# Nanobody substitutions against the putative HNH nuclease YajD

The target is the putative HNH nuclease YajD: MNSPPWRAWYKTARWRALRLTIFLRDLFTCQKCRLIEGDTSKLVCDHIIPHRGDERLFWDENNLQTLCKRCHDTVKQAAEQASLRTRGVWH

The starting nanobody, numbered sequentially rather than by an antibody scheme, is: QLQLVESGGGLVQAGGSMRLSCAASGSIIGYSFGWHRQAPGKQRELVAAIQGGMTGYDDSVKGRFTISRDNTKNTVYLQMNSLKVEDTAVYYCARLDLSGSDKSYWGQGTQVTVSS

This is the structural model for those sequences.
């Protein structure tokens, strides 16, 4: 009886280091709204393409972006709504 | 108390190069540093940051500016190449406080003027 292995990946020193690398790369700037946030606890290191447990996609720094909390929640909601609209597409 | 002193600013023609220095009164090992700039009538903006071997740049300076450091001299540098008139500003070095406690340390700034 096991939780998904990727939940543990978020708790590693490797992830904490990668997260900071991405924030520095992006200059602590939300890639959606362009607001600069120096308090890294208010930033999210976001997977652009959902990893879905794929280890290569999880650790790929090219698949990571800095978002503020608000934009992260907004991007997540918009992706969910777009997925609902494309379900049952005919033709 | 940490002190930061910027130097290297001045007048340069567009297309030229300039290197800014930020001398710290103590060790820079383990800390994050940034170069900010403020043009007349504009908000101060972070343009480059460094911690360890990791760096980041604002899109407006990426490929033209390089932040670096020399731990033995406790100094952070900003190499500015292909300078544009819009790069004209007072440049500030800061030790960044990433914890949200608002304890960043700032230098007094150095003027960079790019003439056409």
């Amino acid at each position: 009886m096991n939780s998904p292995p990727w939940r543990a990946w978020y708790k590693t020193a490797r992830w904490r280091a990668l997260r900071l690398t991405i924030f520095l790369r992006d200059l602590f700037t939300c890639q959606k709204c362009r607001l600069i946030e120096g308090d890294t606890s208010k930033l999210v290191c976001d997977h652009i393409i959902p990893h879905r447990g794929d280890e290569r996609l999880f650790w790929d720094e090219n698949n990571l972006q800095t978002l503020c909390k608000r934009c992260h929640d907004t991007v997540k909601q918009a992706a969910e709504q777009a997925s609902l609209r494309t379900r049952g597409v005919w033709h | 108390q940490l002190q930061l002193v910027e130097s290297g600013g001045g007048l340069v023609q567009a297309g030229g190069s300039m290197r800014l220095s930020c001398a710290a009164s103590g060790s820079i090992i383990g800390y994050s540093f940034g170069w900010h700039r403020q043009a007349p009538g504009k908000q101060r903006e972070l343009v480059a940051a460094i911690q360890g071997g990791m760096t980041g740049y604002d899109d407006s300076v990426k490929g033209r500016f390089t932040i670096s450091r020399d731990n033995t001299k406790n100094t952070v540098y900003l190499q500015m190449n292909s300078l544009k008139v819009e790069d004209t500003a007072v440049y500030y070095c800061a030790r960044l406080d990433l914890s949200g406690s608002d304890k960043s340390y700032w230098g007094q700034g150095t003027q960079v003027t790019v003439s056409s």

All structures and binding effects described here are computed predictions that only experiments could confirm.

## p.Gly56Asp

The p.Gly56Asp mutant underperforms the starting design in silico. Gly56, in the binder's CDR2, lies at the edge of contact with target Leu24, Arg25 and Leu27. With aspartate there, the complex cannot be modelled reliably, perhaps because the site has little room for a side chain.

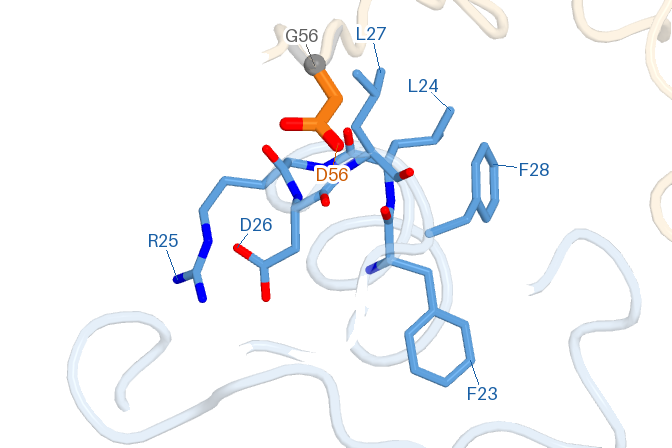
The p.Gly56Asp mutant is overlaid on the earlier pose near target residues Phe23 to Phe28, with the old residue gray, the new one orange and the target blue. Each close-up shows one of several predicted models, with close polar atoms joined by dashes; the description keeps to bonds found in a majority of the models.

## p.Thr55Ile

With p.Thr55Ile, the nanobody is expected to be a weaker binder. Thr55 of CDR2 only grazes target Leu24 and Arg25, and the mutant has no dependable placement. Isoleucine removes a hydroxyl and adds bulk, but such faint contacts do not explain the loss.

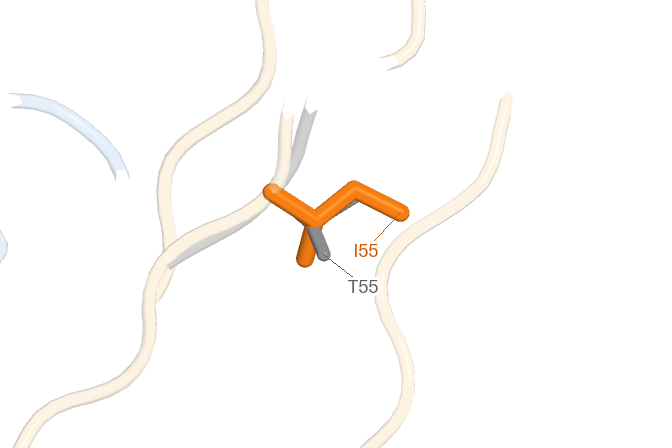
The p.Thr55Ile mutant is overlaid on the earlier pose, with no target residue near enough to draw.

## p.Ala49Leu

The CDR2 substitution p.Ala49Leu underperforms in silico. The alanine methyl group sits just within reach of target Leu24, Leu27 and Phe28, whereas leucine leaves the binding mode uncertain. These neighbours are hydrophobic, so size is a likelier obstacle than chemistry.

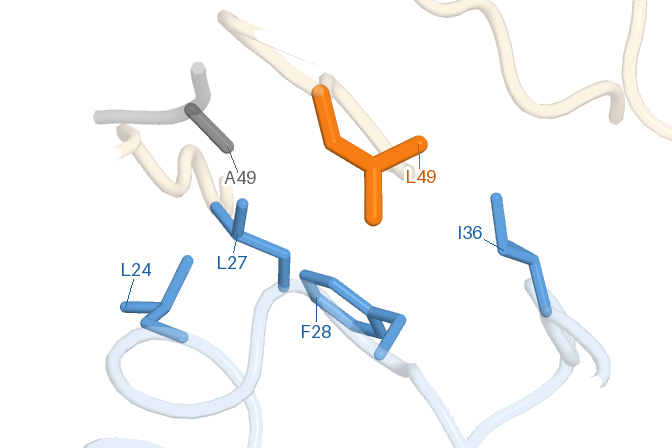
The p.Ala49Leu site is shown with target Leu24, Leu27, Phe28 and Ile36.

## p.Ala49Leu/p.Asp58Leu

Combining p.Ala49Leu/p.Asp58Leu in CDR2 is expected to give a weaker binder, so the starting sequence remains the working design. Binder Ala49 lightly contacts target Leu24, Leu27 and Phe28, and binder Asp58 skims Leu27. No trustworthy complex emerges for the mutant: the second leucine does not rescue the first.

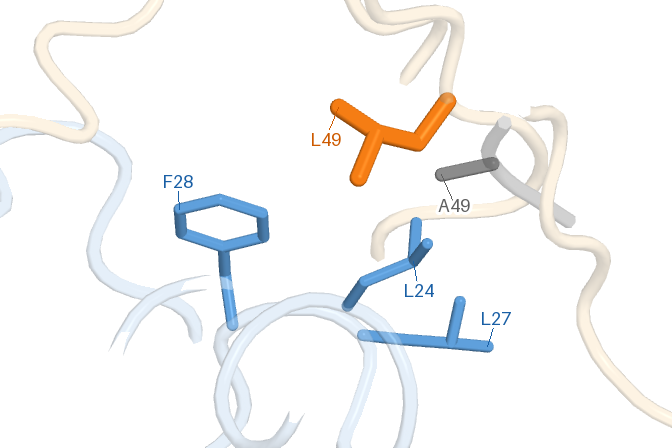
The p.Ala49Leu substitution of the double mutant appears beside target Leu24, Leu27 and Phe28.

## p.Thr55Ser/p.Leu98Tyr

The p.Thr55Ser/p.Leu98Tyr mutant outperforms the start by a wide margin in silico and becomes the working design. In CDR2, Ser55 keeps a faint contact with target Leu24 but none with Arg25. In CDR3, Leu98 rests against target Phe28 and Thr40 and shares a backbone hydrogen bond with Thr40, whereas Tyr98 makes no lasting contact.

The new contacts arise elsewhere. Binder Leu46 meets target Ile36, binder Ala49 settles against target Phe28, and binder Leu96 forms a backbone hydrogen bond with target Gly38. This suggests that the interface reseats itself, though neither substitution can be credited alone.

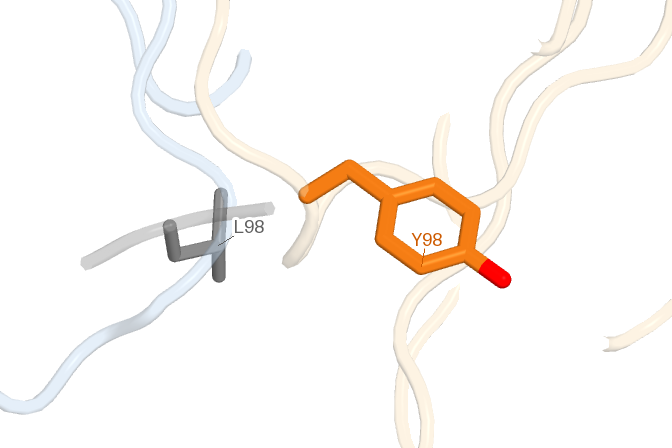
The p.Leu98Tyr site is shown with the old binder overlaid on the new pose and no target residue near enough to draw.

## p.Met54Tyr

Introducing p.Met54Tyr is expected to make a stronger binder, and the substitution is kept. Met54 of CDR2 lies against Leu20, Thr21 and Leu24 on a target helix. Tyrosine retains these partners and also reaches Ala17, although binder Gln51 loses its packing against target Leu20. The broad ring plausibly covers the helix face better than the slender methionine.

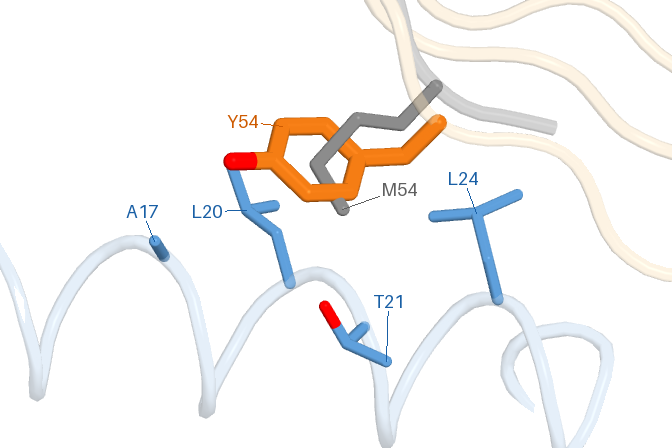
The p.Met54Tyr site is shown with target Ala17, Leu20, Thr21 and Leu24.

## p.Gly56Ala

In silico, p.Gly56Ala greatly underperforms the working design. The CDR2 glycine only brushes target Leu24 and Leu27, yet an added methyl group leaves no credible binding geometry. Glycine may permit a close approach, or a backbone conformation that other residues adopt poorly.

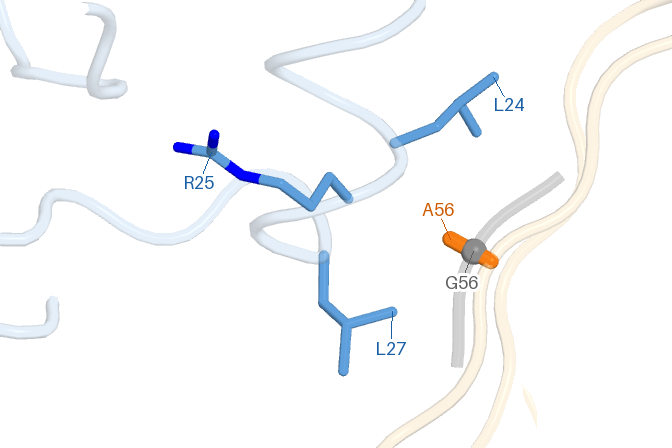
The p.Gly56Ala site appears beside target Leu24, Arg25 and Leu27.

## p.Ser32Ile

The CDR1 mutant p.Ser32Ile is expected to be a weaker binder. Serine and isoleucine both lean on target Phe28, and binder Gln51 regains its contact with target Leu20. The contacts therefore do not account for the decline, although a branched, nonpolar side chain may fit this site less comfortably.

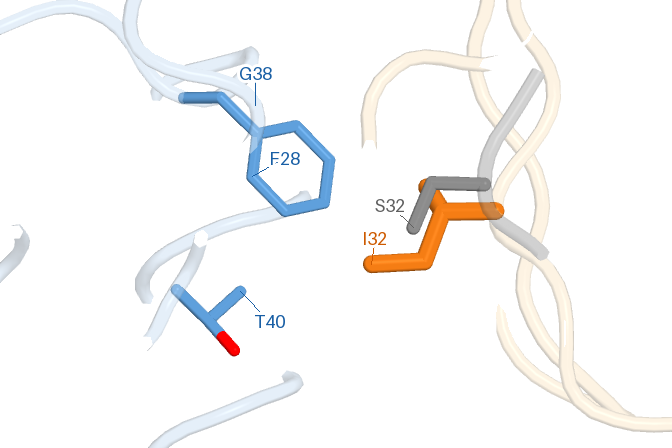
The p.Ser32Ile site is shown with target Phe28, Gly38 and Thr40.

## p.Gly56Val

A much weaker binder is expected from p.Gly56Val. The light contact of binder Gly56 with target Leu24 and Leu27 gives way to an unresolved binding mode. Valine is bulkier and more conformationally restricted than alanine, so either proposed role for this CDR2 glycine would explain the result.

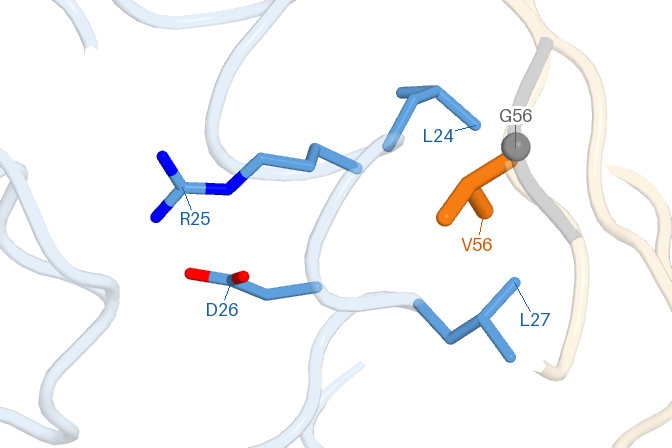
The p.Gly56Val mutant is overlaid on the earlier pose near target Leu24, Arg25, Asp26 and Leu27.

## p.Leu96Asn

The p.Leu96Asn mutant underperforms severely in silico. Leu96 of CDR3 presses against target Phe28 and bonds to the backbone of Gly38, while the mutant cannot be placed with confidence. Asparagine could in principle make the same backbone bond, which points to the loss of the hydrophobic side chain as the cause.

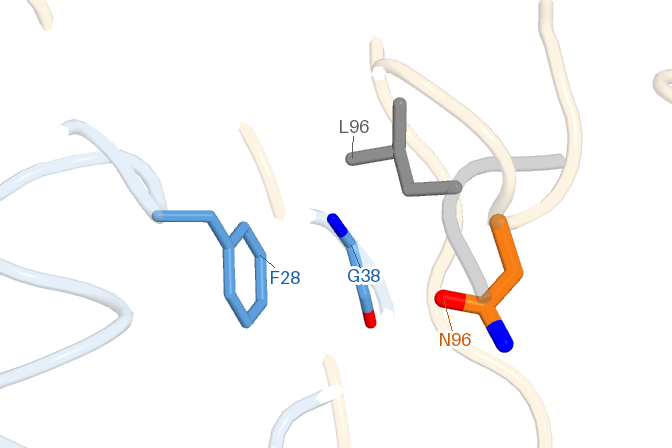
The p.Leu96Asn site appears with target Phe28 and Gly38.

## p.Gln51Tyr

With p.Gln51Tyr, the nanobody outperforms the working design in silico and replaces it. Gln51 of CDR2 makes only glancing contact with target Leu20, Leu24, Phe28 and Thr40. Tyrosine fits closely against Leu20, Phe28 and Thr40. Its rigid ring probably fills space between the target's helix and loops that glutamine occupies loosely.

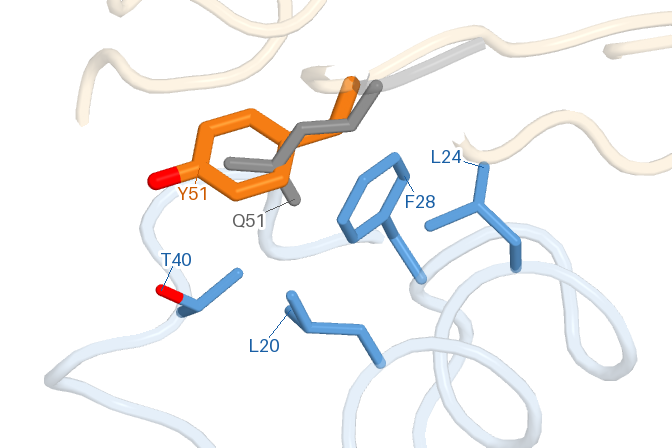
The p.Gln51Tyr site is shown among target Leu20, Leu24, Phe28 and Thr40.

## p.Ser104Gly

The p.Ser104Gly mutant performs about as well as the working design in silico and is not adopted. Neither serine nor glycine at this CDR3 position has a persistent contact with the target, consistent with a site that contributes little to recognition.

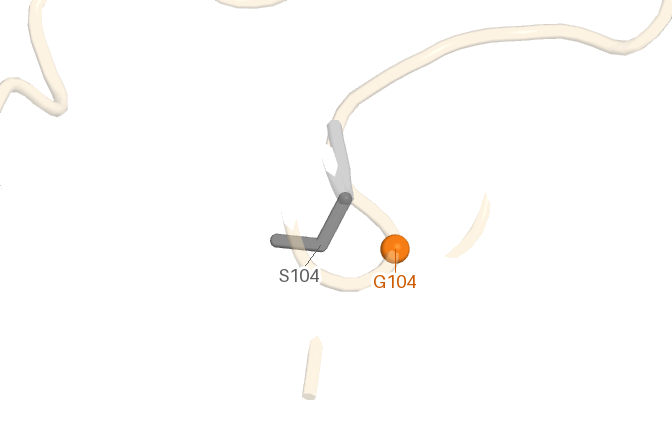
The p.Ser104Gly site is shown with the old binder overlaid on the new pose and no target residue within drawing range.

## p.Asp58Ile

The substitution p.Asp58Ile is expected to yield a weaker binder. At this CDR2 position, isoleucine merely skims target Leu27, as aspartate does, and binder Ser32 gains packing against target Gly38. The added hydrophobic surface finds no close partner on the target, but the contacts leave the decline unexplained.

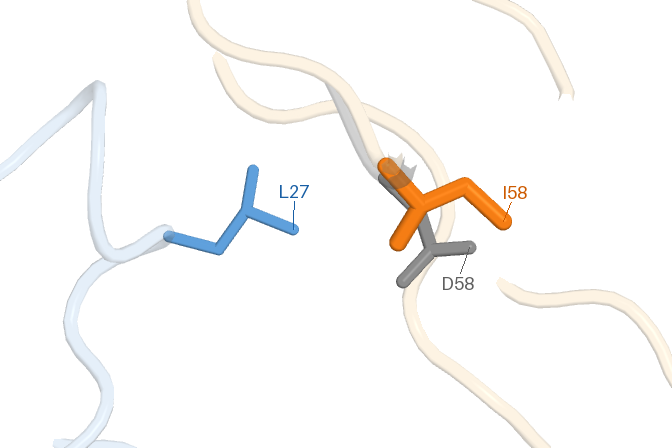
The p.Asp58Ile site appears beside target Leu27.

## p.Ser55Thr/p.Gly56Ala

The CDR2 pair p.Ser55Thr/p.Gly56Ala underperforms by a wide margin in silico. Both original residues lightly touch target Leu24, and the glycine also borders Leu27; the mutant has no reliable orientation. Since p.Gly56Ala alone is very damaging in an earlier design, it may suffice here, and the effect of restoring threonine is unknown.

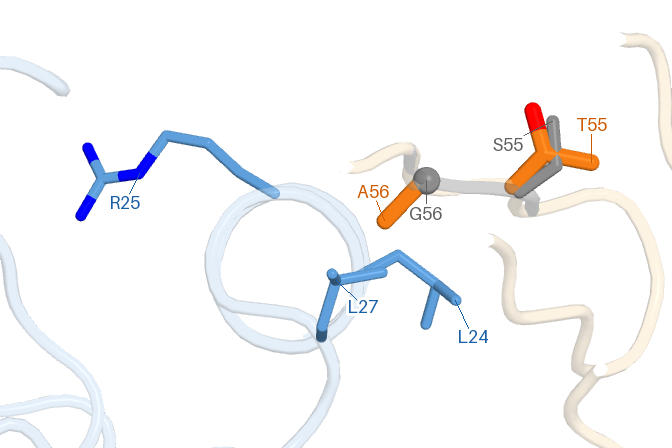
The p.Ser55Thr/p.Gly56Ala mutant is overlaid on the earlier pose near target Leu24, Arg25 and Leu27.

## p.Ser32Tyr

The p.Ser32Tyr mutant is expected to be a far weaker binder. In the working design, Ser32 of CDR1 sits against target Phe28 and hydrogen-bonds to the backbone of Gly38. Tyrosine gives no convincing complex. Together with the isoleucine result, this suggests a confined site that suits a small residue.

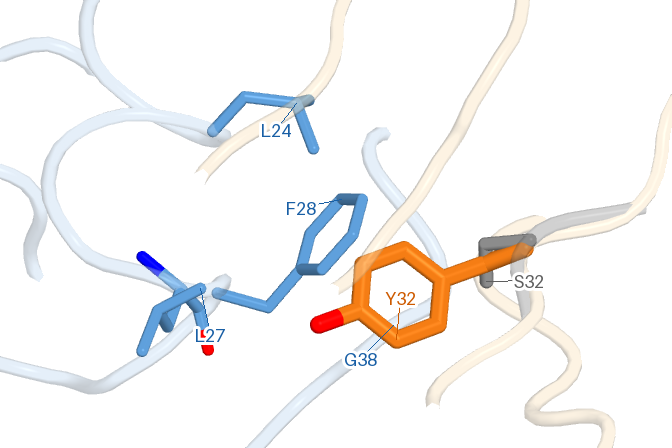
The p.Ser32Tyr mutant is overlaid on the earlier pose near target Leu24, Leu27, Phe28 and Gly38.

## p.Tyr51Arg/p.Asp97Tyr

In silico, p.Tyr51Arg/p.Asp97Tyr underperforms the working design. In CDR2, Arg51 keeps the contacts with target Phe28 and Thr40 but loses Leu20. In CDR3, Asp97 lies snugly against target Gly38 and Asp39, whereas Tyr97 only grazes them and Glu37. Binder Ser32 gains packing against Gly38. Looser contact at either substituted site could be responsible.

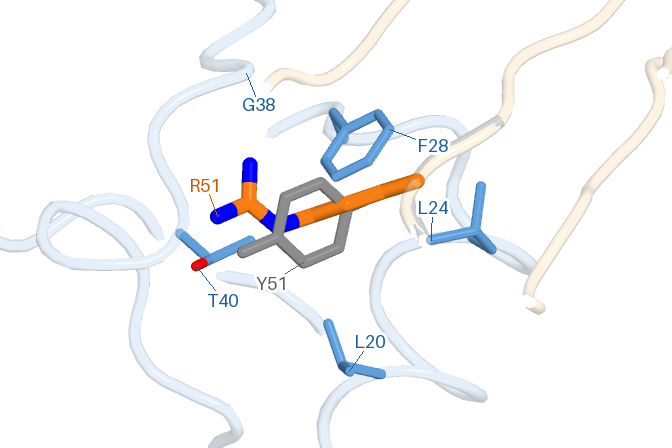
The p.Tyr51Arg substitution is shown with target Leu20, Leu24, Phe28, Gly38 and Thr40.

## p.Leu96Gln

With p.Leu96Gln, a much weaker binder is expected. The CDR3 leucine engages target Phe28 and the Gly38 backbone, but no well-defined complex is predicted with glutamine. This longer amide fails as asparagine does, implying that extra reach cannot replace a nonpolar surface against the aromatic ring.

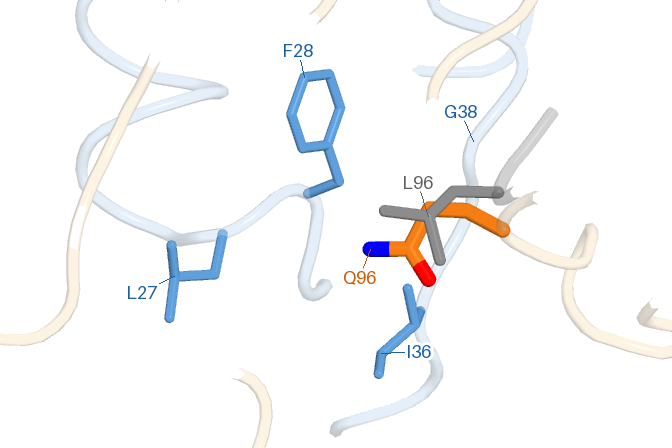
The p.Leu96Gln site appears with target Leu27, Phe28, Ile36 and Gly38.

## p.Gly56Asn/p.Leu96Thr

The p.Gly56Asn/p.Leu96Thr mutant greatly underperforms in silico. It replaces both the CDR2 glycine near target Leu24 and Leu27 and the CDR3 leucine that holds target Phe28 and Gly38, and its placement is uncertain. Both positions are sensitive to other substitutions, so the loss cannot be assigned to either.

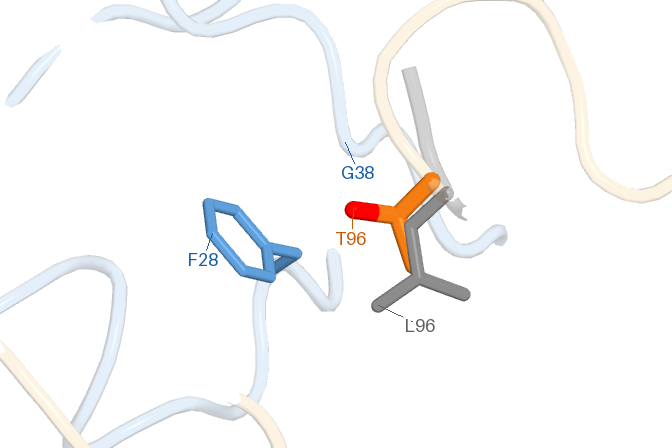
The p.Leu96Thr substitution is shown near target Phe28 and Gly38, with the mutant overlaid on the earlier pose.

## The resulting design

The best design carries p.Gln51Tyr/p.Met54Tyr/p.Thr55Ser/p.Leu98Tyr. It is expected to be a far stronger binder than the start, and its interface is predicted with confidence.

Its sequence is: QLQLVESGGGLVQAGGSMRLSCAASGSIIGYSFGWHRQAPGKQRELVAAIYGGYSGYDDSVKGRFTISRDNTKNTVYLQMNSLKVEDTAVYYCARLDYSGSDKSYWGQGTQVTVSS

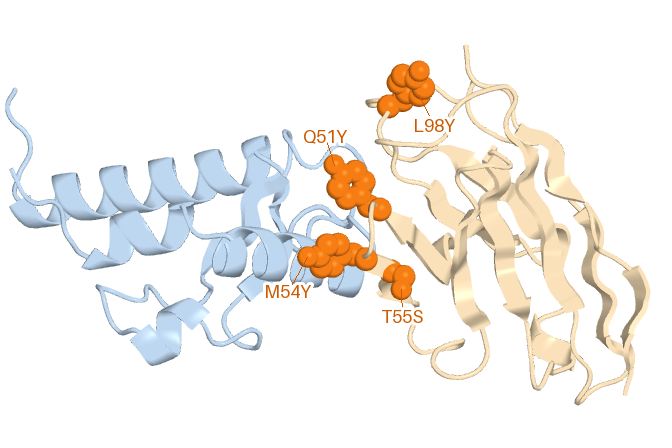
The whole complex is shown with the target pale blue, the binder pale orange and the side chains that differ from the start as orange spheres.

## What YajD wants from a binder

The predictions favor a binder that covers the hydrophobic surface of target Leu20, Leu24, Leu27 and Phe28 while hydrogen-bonding to the backbone of Gly38. Aromatic side chains suit two CDR2 positions: Tyr54 lies along target Ala17, Leu20 and Leu24, and Tyr51 spans target Leu20, Phe28 and Thr40. In CDR3, Leu96 supplies a nonpolar partner for target Phe28 and a backbone bond to Gly38, while Asp97 rests on target Gly38 and Asp39. Framework Leu46 extends the interface to target Leu27 and Ile36. Binder Ser55 and Tyr98 are favored as a pair, with little direct contact.

Elsewhere on the binder, the predictions favor small residues: Ser32 and Ala49 against target Phe28, and glycine at position 56. They disfavor bulk at positions 32 and 49, every side chain tried at 56, polar replacements at 96 and isoleucine in place of Asp58. A light contact is thus an unreliable sign of spare room, since position 51 accepts a whole ring while position 56 does not appear to tolerate a methyl group.